Designing an antibody Fv against ribosome-binding factor A

The target is ribosome-binding factor A from Candidatus Terrybacteria, or possibly one domain of it.

Target sequence: MDRAKIKKKERLISLLAEIGGSFVRFEVDPNAMVTVTRTELSDDSRTVKFLVSIFPKNKEREILARLNKKNSVFKNYLKAKTRMKFLPSAFFDLDRSWEVELKIGSIKI

The site is mostly helical. Phe23, Phe26, Val73 and the loop residue Val28 offer hydrophobic surface, while Arg61, Glu62, Arg66, Lys69 and Lys70 form a charged stretch.

Starting Fv, heavy chain (HC) and light chain (LC): VH: EVQLVQSGAEVKKPGASVKVSCKASGYTFTDDFMYWVRQAPGQGLEWIGEIYPDTGGTNFNEKFKSRATLTVDTSTSTAYLELSSLRSEDTAVYYCARDFEYSYWGQGTLVTVSS VL: DIQMTQSPSSLSASVGDRVTITCKASQNIIGFLAWFQQKPGKAPKGLIYSVNSLQSGVPSRFSGSGSGTDFTLTISSLQPEDFATYYCQQDIRIPWTFGQGTKVEIK

Predicted complex (target, then binder):
């Protein structure tokens, strides 16, 4: 992949991360905080995966379930915010990278 | 096939409580929110609240929050709505519905509040 | 609370007619909009979610459009089984609110 294509993909991922971050603010539970921490775009750019952090921890499953049922609304939201020709489908999953880093740090000691 | 089967019709006096059940089958009960919606005779639809059976987490329409209790029994795949301090304006058909975009609603439970 | 206002409240139409029902939100709801059909004595049935996505098994004569605050349900060629009451609903902010309904009757 040449440098121009890599730069275009990186700019698209940045844009999607910003829009995904705004989208999760529509979470209806007033006692929950949802943050997009990482954004991954598939090689064919048809699928965007948002890795999220959810607080408190005991709400993770229900909020993640709600987010993933609203992926069709995400396409409409993206269409309203951008002029993209092709709109990717969204998927949401928990960002567990901090849990992995904590476990690796303990072992290294 | 997904089914939501509700308890039978109830007649209550003002000030009483009612508990409506909704037994789910044909899907994993803990995977989806369960909604409660009511419809007064000849009227539109009014959302009461929701429960996530896996966690017991709830969200309510503030109009009902002080009088409504949502619970589940995961061992029987049954959701419950309890509405207390009943008034005549609470006369309605009460529906449970599997979350969302899904087309699965219970058959409805008529609750009549009359003196 | 976000108010959802439907127009018209009722209409009379013949089989084969094109029917258009509008729904207006009191605030921007983006695309958090669904449509339901209810026949007398029956529970509501989901038709459309996310403005324009048809529920499984819903005939293609049903379509939805709109954004922001103004939304439309269209039935391109009304069939006998389509005589019912139709509701829009927003699910951007709790309480989730419904429009007052539009009754579609036989002319």
């Amino acid at each position: 992949m040449d440098r121009a294509k890599i730069k275009k993909k990186e700019r698209l991922i940045s844009l999607l991360a910003e829009i995904g971050g705004s989208f999760v603010r529509f979470e209806v539970d007033p006692n929950a905080m949802v943050t997009v921490t990482r954004t991954e775009l598939s090689d064919d750019s048809r699928t965007v995966k948002f890795l999220v952090s959810i607080f408190p921890k005991n709400k993770e499953r229900e909020i993640l379930a709600r987010l993933n049922k609203k992926n069709s609304v995400f396409k409409n939201y993206l269409k309203a915010k951008t002029r993209m020709k092709f709109l990717p489908s969204a998927f949401f999953d928990l960002d567990r990278s901090w849990e992995v880093e904590l476990k690796i740090g303990s072992i290294k000691i | 096939e997904v089914q939501l089967v509700q308890s039978g019709a109830e007649v209550k006096k003002p000030g009483a409580s009612v508990k409506v059940s909704c037994k789910a089958s044909g899907y994993t009960f803990t995977d989806d929110f369960m909604y409660w919606v009511r419809q007064a005779p000849g009227q539109g639809l009014e959302w009461i609240g929701e429960i996530y059976p896996d966690t017991g987490g709830t969200n309510f329409n503030e109009k009902f929050k002080s009088r409504a209790t949502l619970t589940v029994d995961t061992s029987t795949s049954t959701a419950y709505l309890e509405l207390s301090s009943l008034r005549s304006e609470d006369t309605a058909v009460y529906y449970c519905a599997r979350d969302f975009e899904y087309s699965y609603w219970g058959q409805g439970t008529l609750v009549t509040v009359s003196s | 609370d976000i108010q959802m206002t439907q127009s018209p409240s009722s209409l009379s139409a013949s089989v084969g007619d094109r029917v258009t029902i509008t729904c207006k939100a009191s605030q921007n709801i983006i695309g958090f909009l669904a449509w339901f059909q209810q026949k007398p004595g029956k529970a509501p049935k989901g038709l459309i979610y996310s403005v324009n996505s048809l529920q499984s098994g819903v005939p293609s004569r049903f379509s939805g459009s709109g954004s922001g605050t103004d939304f439309t349900l269209t039935i391109s060629s009304l069939q006998p089984e389509d005589f019912a009451t139709y509701y829009c609903q927003q699910d951007i902010r709790i309480p989730w609110t419904f429009g007052q309904g539009t009754k579609v009757e036989i002319k």

Numbering is sequential along each chain. Binder residues are marked HC or LC, and unmarked residues belong to the target. Every structure and outcome here comes from prediction, and none from measurement. Each design is built on and compared with the template, the best design so far.

Design 1. What do HC G57R in CDR-H2 and HC D99I in CDR-H3 do to the starting Fv?

Result: It is predicted to bind far worse, so the template stays. HC Gly57 lies at the edge of Glu62 and HC Asp99 at the edge of Lys69, but the variant has no reliable pose. Arginine may crowd a space suited to glycine, or removing an acid near lysine may be costly.

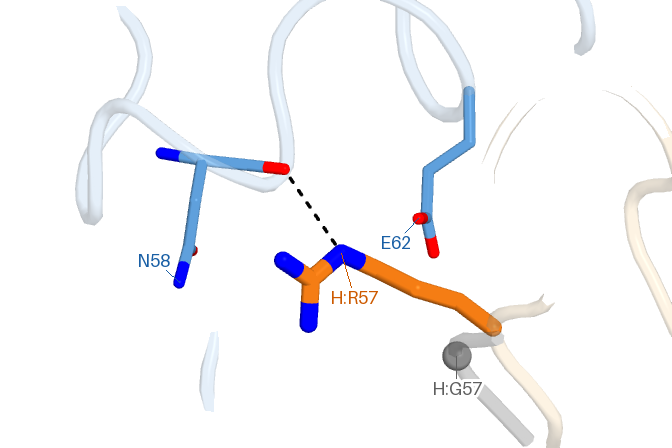
HC G57R near Asn58 and Glu62, with the old side chain gray, the new one orange and target residues blue. Dashes in these pictures mark polar contacts in a single prediction; the text counts only contacts that most of the models share.

Design 2. How does the Fv fare with HC Y52S, LC I30P and LC I92F?

Result: Predicted binding is far worse, and the design is dropped. In the template, HC Tyr52 rests against Arg61, Glu62 and Ala65, LC Ile30 against Phe26 and Tyr77, and LC Ile92 against Phe26. The variant cannot be placed with confidence. Serine removes a broad ring and proline may distort CDR-L1, either of which could explain the loss.

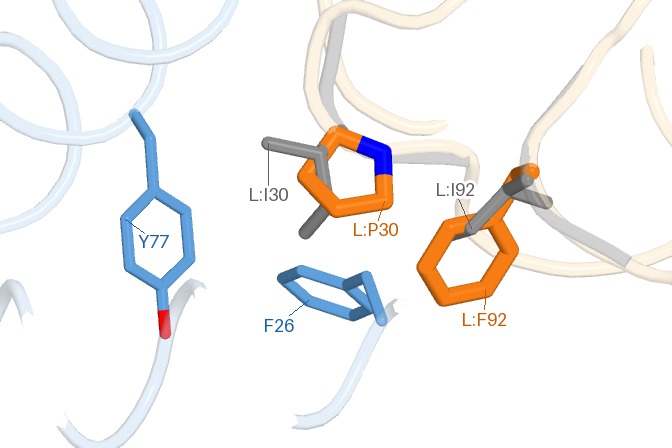
LC I92F and I30P near Phe26 and Tyr77, overlaid on the template's pose.

Design 3. What if LC I92F in CDR-L3 is paired with LC L33F in CDR-L1?

Result: This design is predicted to bind far better and becomes the template. LC Phe92 meets Phe26 as the isoleucine did, plausibly with more favorable ring-to-ring packing. LC position 33 makes no lasting target contact before or after, though it could shape its loop. Elsewhere, HC Asp99 gains a salt bridge to Lys69. Neither substitution can be credited alone.

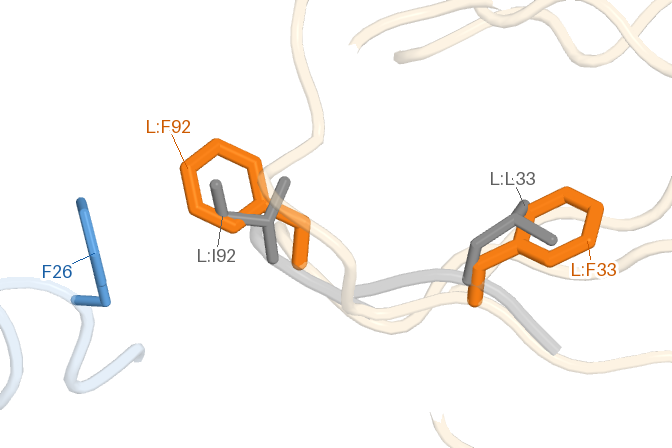
LC I92F and L33F, shown with Phe26.

Design 4. What follows from HC F100D, LC G31H and the framework substitution LC Y49T?

Result: The Fv is predicted to bind far worse, and none is kept. All three original residues only graze the target. HC Asp100 now pairs with Lys69, LC His31 lies against Asn76, and LC Ser50 gains hydrogen bonds, while LC Thr49 loses touch. However, HC Asp99 loses its bridge to Lys69, LC Ile30 leaves Tyr77, and LC Phe32 leaves Phe23. The new polar contacts apparently do not repay these losses.

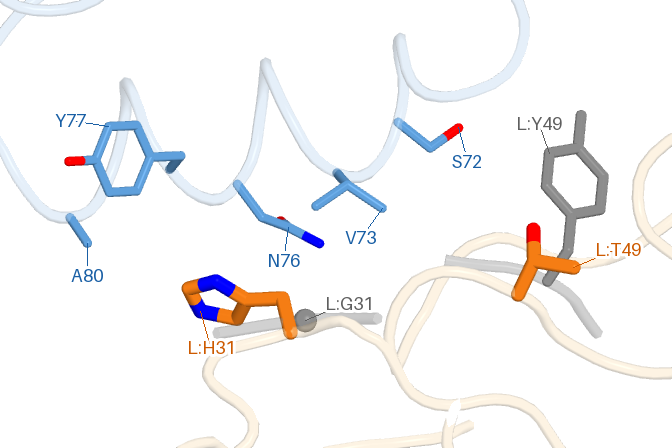
LC G31H and Y49T near Ser72, Val73, Asn76 and Tyr77.

Design 5. How do HC D31Y, HC G57L and LC D91Y affect binding?

Result: It is predicted to be far worse, leaving the template unchanged. The two HC positions are peripheral, whereas LC Asp91 forms a salt bridge with Lys70 that tyrosine cannot supply. That loss is a plausible cause, as is bulk at HC position 57, but there is no dependable pose to check.

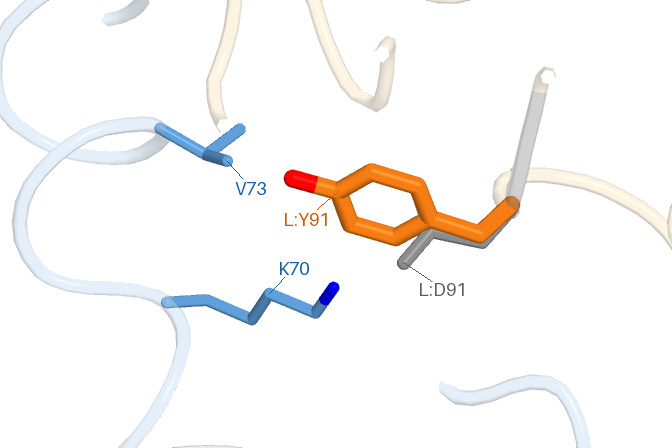
LC D91Y near Lys70 and Val73, overlaid on the template's pose.

Design 6. What happens with HC D54H, HC G57S and LC F32V?

Result: The design is predicted to bind far worse and is set aside. In the template, HC Asp54 pairs with Arg61, HC Gly57 skims Glu62, and LC Phe32 nestles among Phe23, Phe26, Lys70 and Val73. The new pose is uncertain, but histidine lacks the negative charge and valine probably cannot span those neighbors.

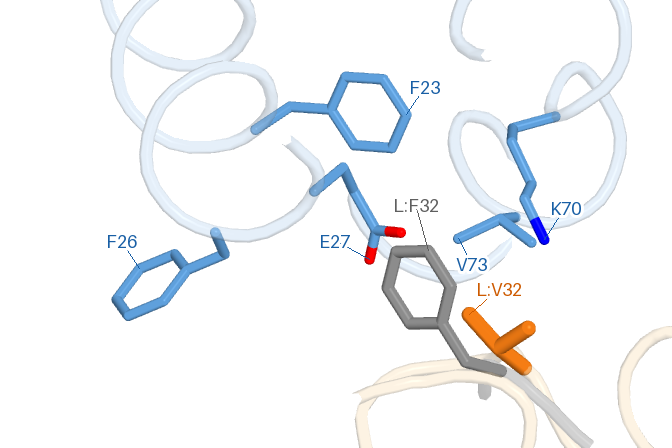
LC F32V among Phe23, Phe26, Lys70 and Val73.

Design 7. What about HC F100I and E101D in CDR-H3, with LC W96F in CDR-L3?

Result: The Fv is predicted to bind better, and all three enter the template. HC Ile100 loses the phenylalanine's faint contact with Lys69, HC position 101 still has no steady partner, and LC Phe96 meets Val28 as tryptophan did. These contacts do not explain the gain. The smaller side chains may help the loops settle together.

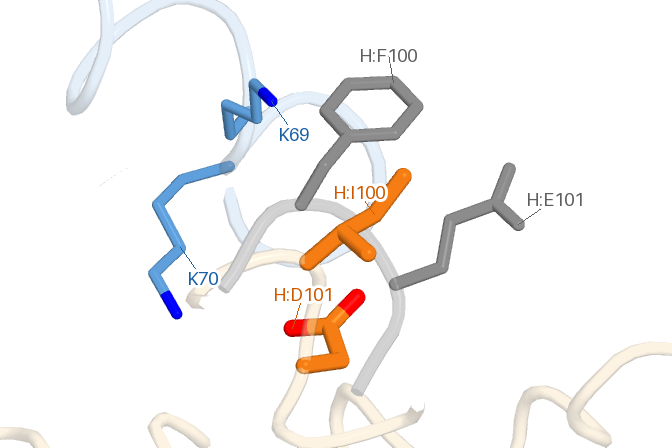
HC F100I and E101D, shown with Lys69 and Lys70.

Design 8. Where do HC I100T, LC F33L and LC F92L lead?

Result: Predicted binding is worse, so the template stands. HC Thr100 picks up a marginal contact with Lys70, LC Leu33 has no steady partner, and LC Leu92 still meets Phe26. An aliphatic side chain may suit that ring less well than an aromatic one, although the other substitutions could contribute.

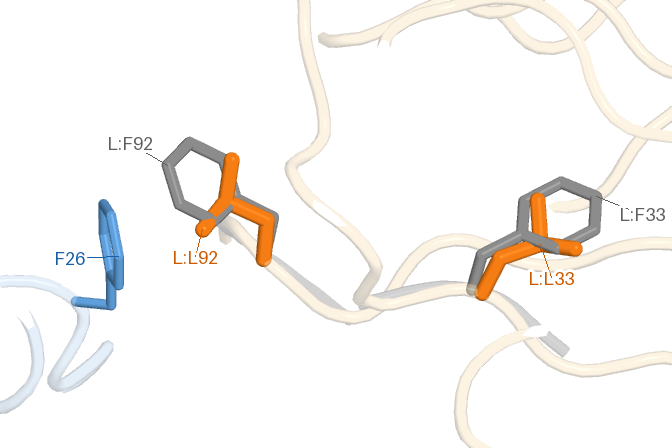
LC F92L and F33L, shown with Phe26.

Design 9. What is the effect of HC T55E and N59K in CDR-H2, plus LC F92W?

Result: This variant is predicted to bind far worse and is discarded. In the template, HC Thr55 hydrogen-bonds to Glu62 and HC Asn59 sits near Arg66, so both substitutions could bring like charges together. Tryptophan may also be too large beside Phe26. Without a trustworthy pose, these remain inferences.

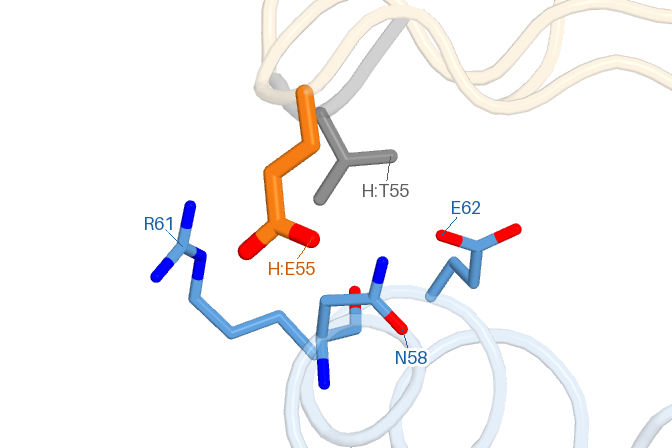
HC T55E near Asn58, Arg61 and Glu62, overlaid on the template's pose.

Design 10. How does the Fv respond to LC G31R, F32Y and I94S?

Result: It is predicted to bind far worse, and nothing carries forward. In the template, LC Gly31 brushes Val73, LC Phe32 sits against the hydrophobic patch, and LC Ile94 covers Val28. No clear pose emerges, but each substitution adds polarity beside nonpolar surface, where burying it is likely to be costly.

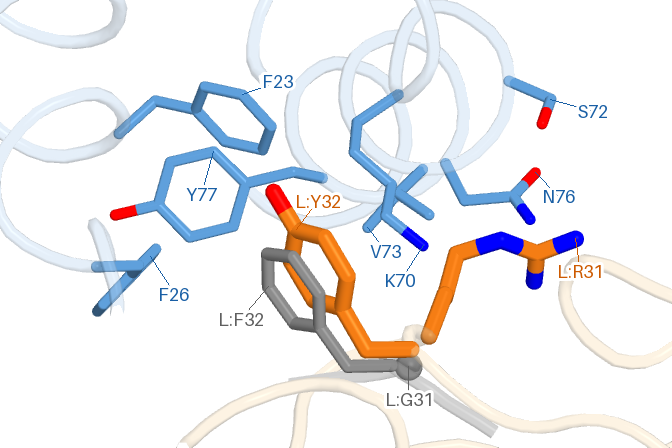
LC F32Y and G31R near Phe23, Phe26, Lys70 and Val73, overlaid on the template's pose.

Design 11. What comes of HC F33W in CDR-H1 and LC R93K in CDR-L3?

Result: Predicted binding is about the same, and the template is retained. HC Trp33 keeps the phenylalanine's packing against Glu62 and Arg66 and adds a hydrogen bond to the Glu62 backbone. LC Lys93 grazes Val28 but loses the arginine's light touch on Phe26. An extra hydrogen bond need not bring a net gain.

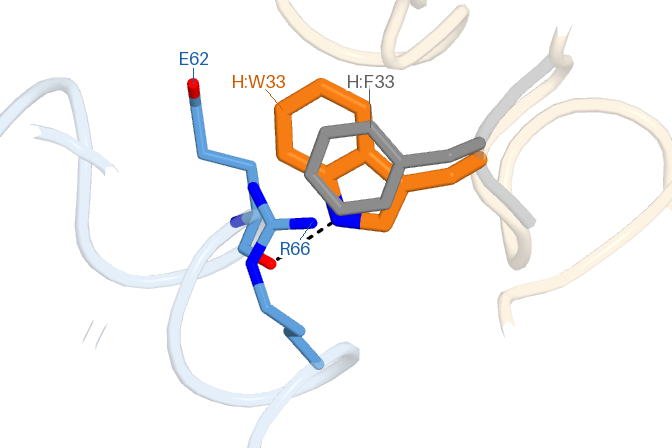
HC F33W beside Glu62 and Arg66.

Design 12. What if HC D54N, LC F32Y and LC Y49G are combined?

Result: The combination is predicted to bind far worse and is not adopted. HC Asn54 trades the salt bridge with Arg61 for a hydrogen bond. LC Tyr32 keeps Lys70 and Val73 but loses Phe23 and Phe26, suggesting that its hydroxyl fits poorly by those rings. LC Gly49 gives up a slight contact with Ser72.

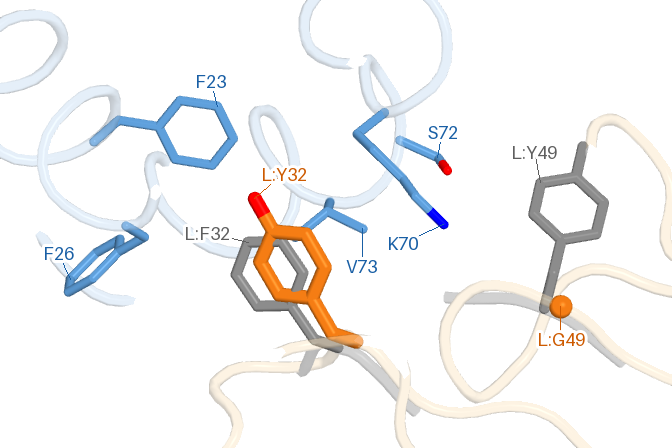
LC F32Y and Y49G with Phe23, Phe26, Lys70, Ser72 and Val73.

Design 13. How does a design with HC Y52F, LC I30N and LC I94F compare?

Result: It is predicted to bind better and takes over as the template. HC Phe52 keeps the contacts with Arg61, Glu62 and Ala65, so the hydroxyl seems dispensable. LC Asn30 retains Phe26 but not Tyr77. LC Phe94 replaces isoleucine against Val28 and may cover it more fully, though the contacts single out no cause.

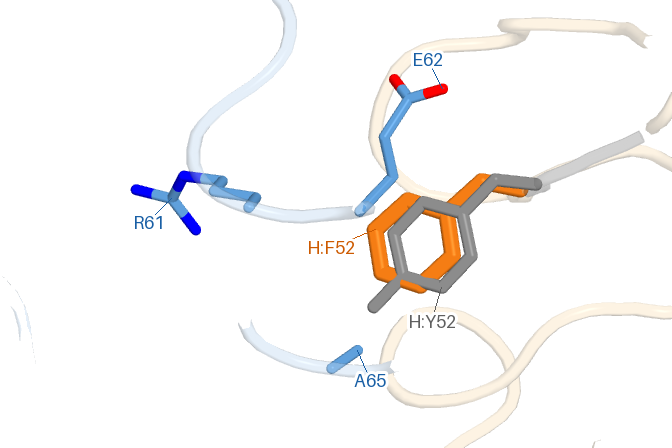
HC Y52F beside Arg61, Glu62 and Ala65.

Design 14. What do HC F52Y, LC F92I and LC F94R do together?

Result: Predicted binding is far worse, and the template keeps its phenylalanines. HC Tyr52 and LC Ile92 restore the starting residues without changing partners. LC Arg94 abandons Val28 for a salt bridge with Glu27, but comes close to Arg66. Lost packing and charge repulsion may outweigh the bridge, and the reversions may add to the cost.

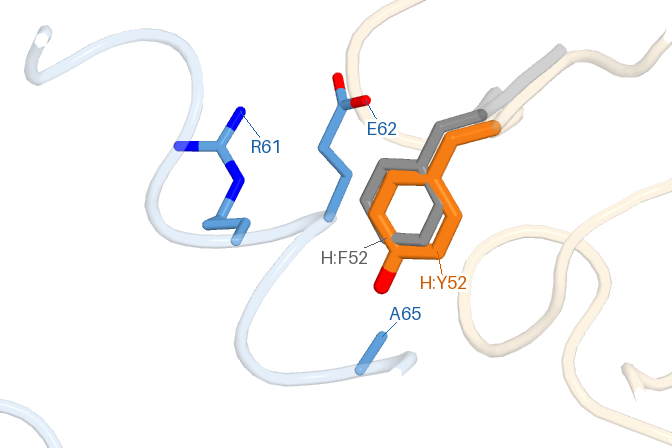
HC F52Y beside Arg61, Glu62 and Ala65.

Design 15. What about HC Y35V in CDR-H1 with LC F32I?

Result: The pair is predicted to bind far worse and is left behind. No convincing pose is found. HC Tyr35 only skims Arg66, whereas LC Phe32 reaches Phe23, Phe26, Lys70 and Val73, so the LC substitution is the likelier cause. Hydrophobicity without the flat ring may be insufficient there.

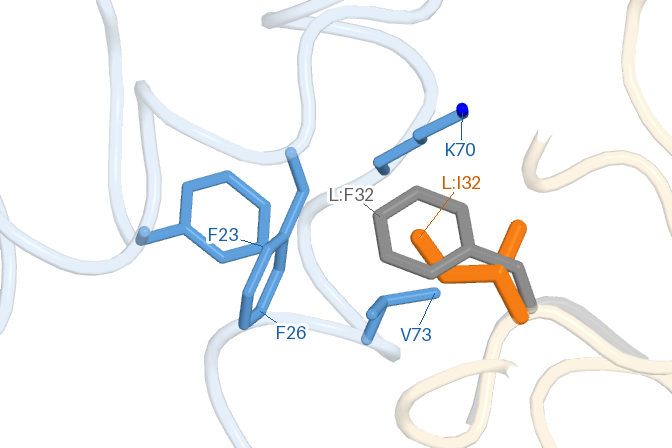
LC F32I among Phe23, Phe26, Lys70 and Val73.

Design 16. How does the Fv fare with HC I100L and LC R93K?

Result: It is predicted to bind about as well, so the template stays. In the current template, HC Ile100 lies against Lys69 and Lys70, and LC Arg93 hydrogen-bonds to the Phe26 backbone. Leucine keeps only Lys69, and the new lysine merely brushes Val28. The lost contacts appear to matter little.

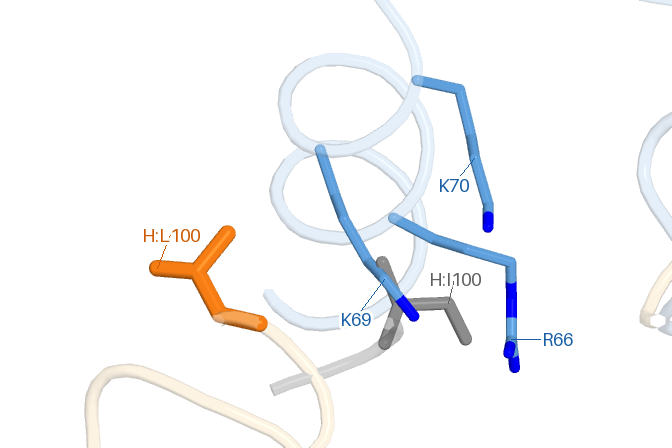
HC I100L near Arg66, Lys69 and Lys70.

Design 17. What follows from LC Y49H, S53Q and F94Y?

Result: Predicted binding is essentially unchanged, and so is the template. LC His49 loosens the tyrosine's contact with Ser72, while LC Gln53 in CDR-L2 engages it more closely than serine did, perhaps compensating. LC Tyr94 stays against Val28, suggesting room for a hydroxyl when the ring is preserved.

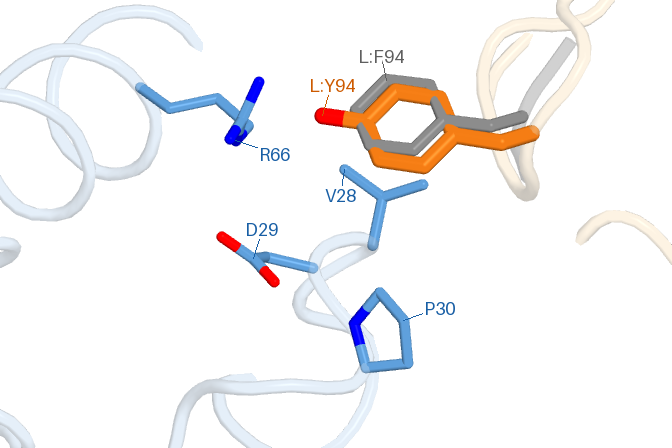
LC F94Y near Val28, Asp29, Pro30 and Arg66.

Design 18. What is the effect of HC Y35P and LC S50A?

Result: The design is predicted to bind about the same and does not replace the template. HC Pro35 loses a faint contact with Arg66. LC Ala50 preserves the packing against Ser72 and Val73 and the backbone hydrogen bond to Asn76, which need no hydroxyl. Elsewhere, HC Ile100 leaves Lys70 and HC Arg98 no longer sits close to the like-charged Lys69, changes that may offset each other.

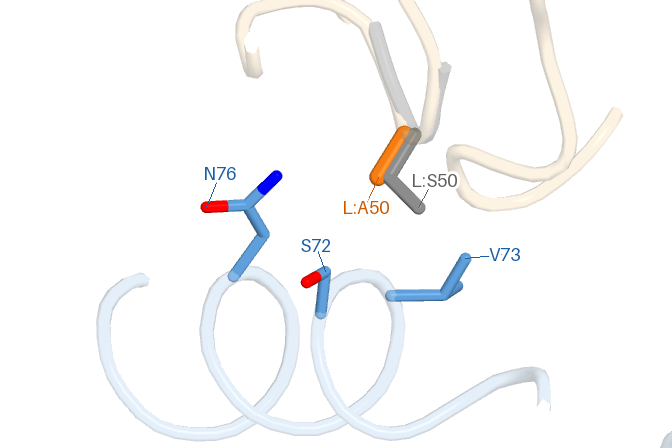
LC S50A beside Ser72, Val73 and Asn76.

The best overall is Design 13, predicted to bind far better than the starting Fv, with a confidently modelled interface. It carries HC Y52F, F100I and E101D, and LC I30N, L33F, I92F, I94F and W96F.

Final sequence: VH: EVQLVQSGAEVKKPGASVKVSCKASGYTFTDDFMYWVRQAPGQGLEWIGEIFPDTGGTNFNEKFKSRATLTVDTSTSTAYLELSSLRSEDTAVYYCARDIDYSYWGQGTLVTVSS VL: DIQMTQSPSSLSASVGDRVTITCKASQNINGFFAWFQQKPGKAPKGLIYSVNSLQSGVPSRFSGSGSGTDFTLTISSLQPEDFATYYCQQDFRFPFTFGQGTKVEIK

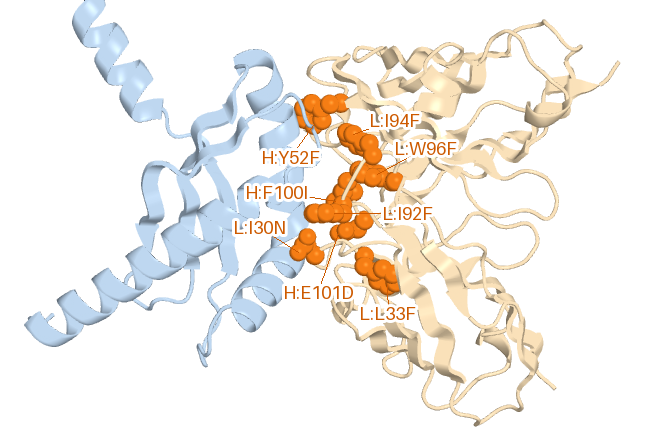
The final complex, with the target pale blue, the binder pale orange and side chains that differ from the start as orange spheres.

What does this target want from a binder? Because substitutions come in groups, single-position preferences are inferences. On the hydrophobic side, the predictions favor aromatic rings: LC Phe32 against Phe23, Phe26, Lys70 and Val73, LC Phe92 against Phe26 (introduced with LC Phe33), and LC Phe96 plus phenylalanine or tyrosine at LC position 94 against Val28.

Along the charged stretch, they favor acids facing the bases: HC Asp54 with Arg61, HC Glu50 with Arg66, HC Asp32 and HC Asp99 with Lys69, and LC Asp91 with Lys70. Rings at HC positions 33 and 52 lie along this helix, and neutral HC Thr55 hydrogen-bonds to Glu62. Conservative changes appear tolerated at HC Ile100, LC Ser50 and LC Arg93.

The predictions argue against replacing LC Phe32 or HC Gly57, since every design that does so fares far worse. They also disfavor removing the salt-bridging acids, adding like charges beside Glu62 or Arg66, and trading hydrophobic packing for new polar contacts.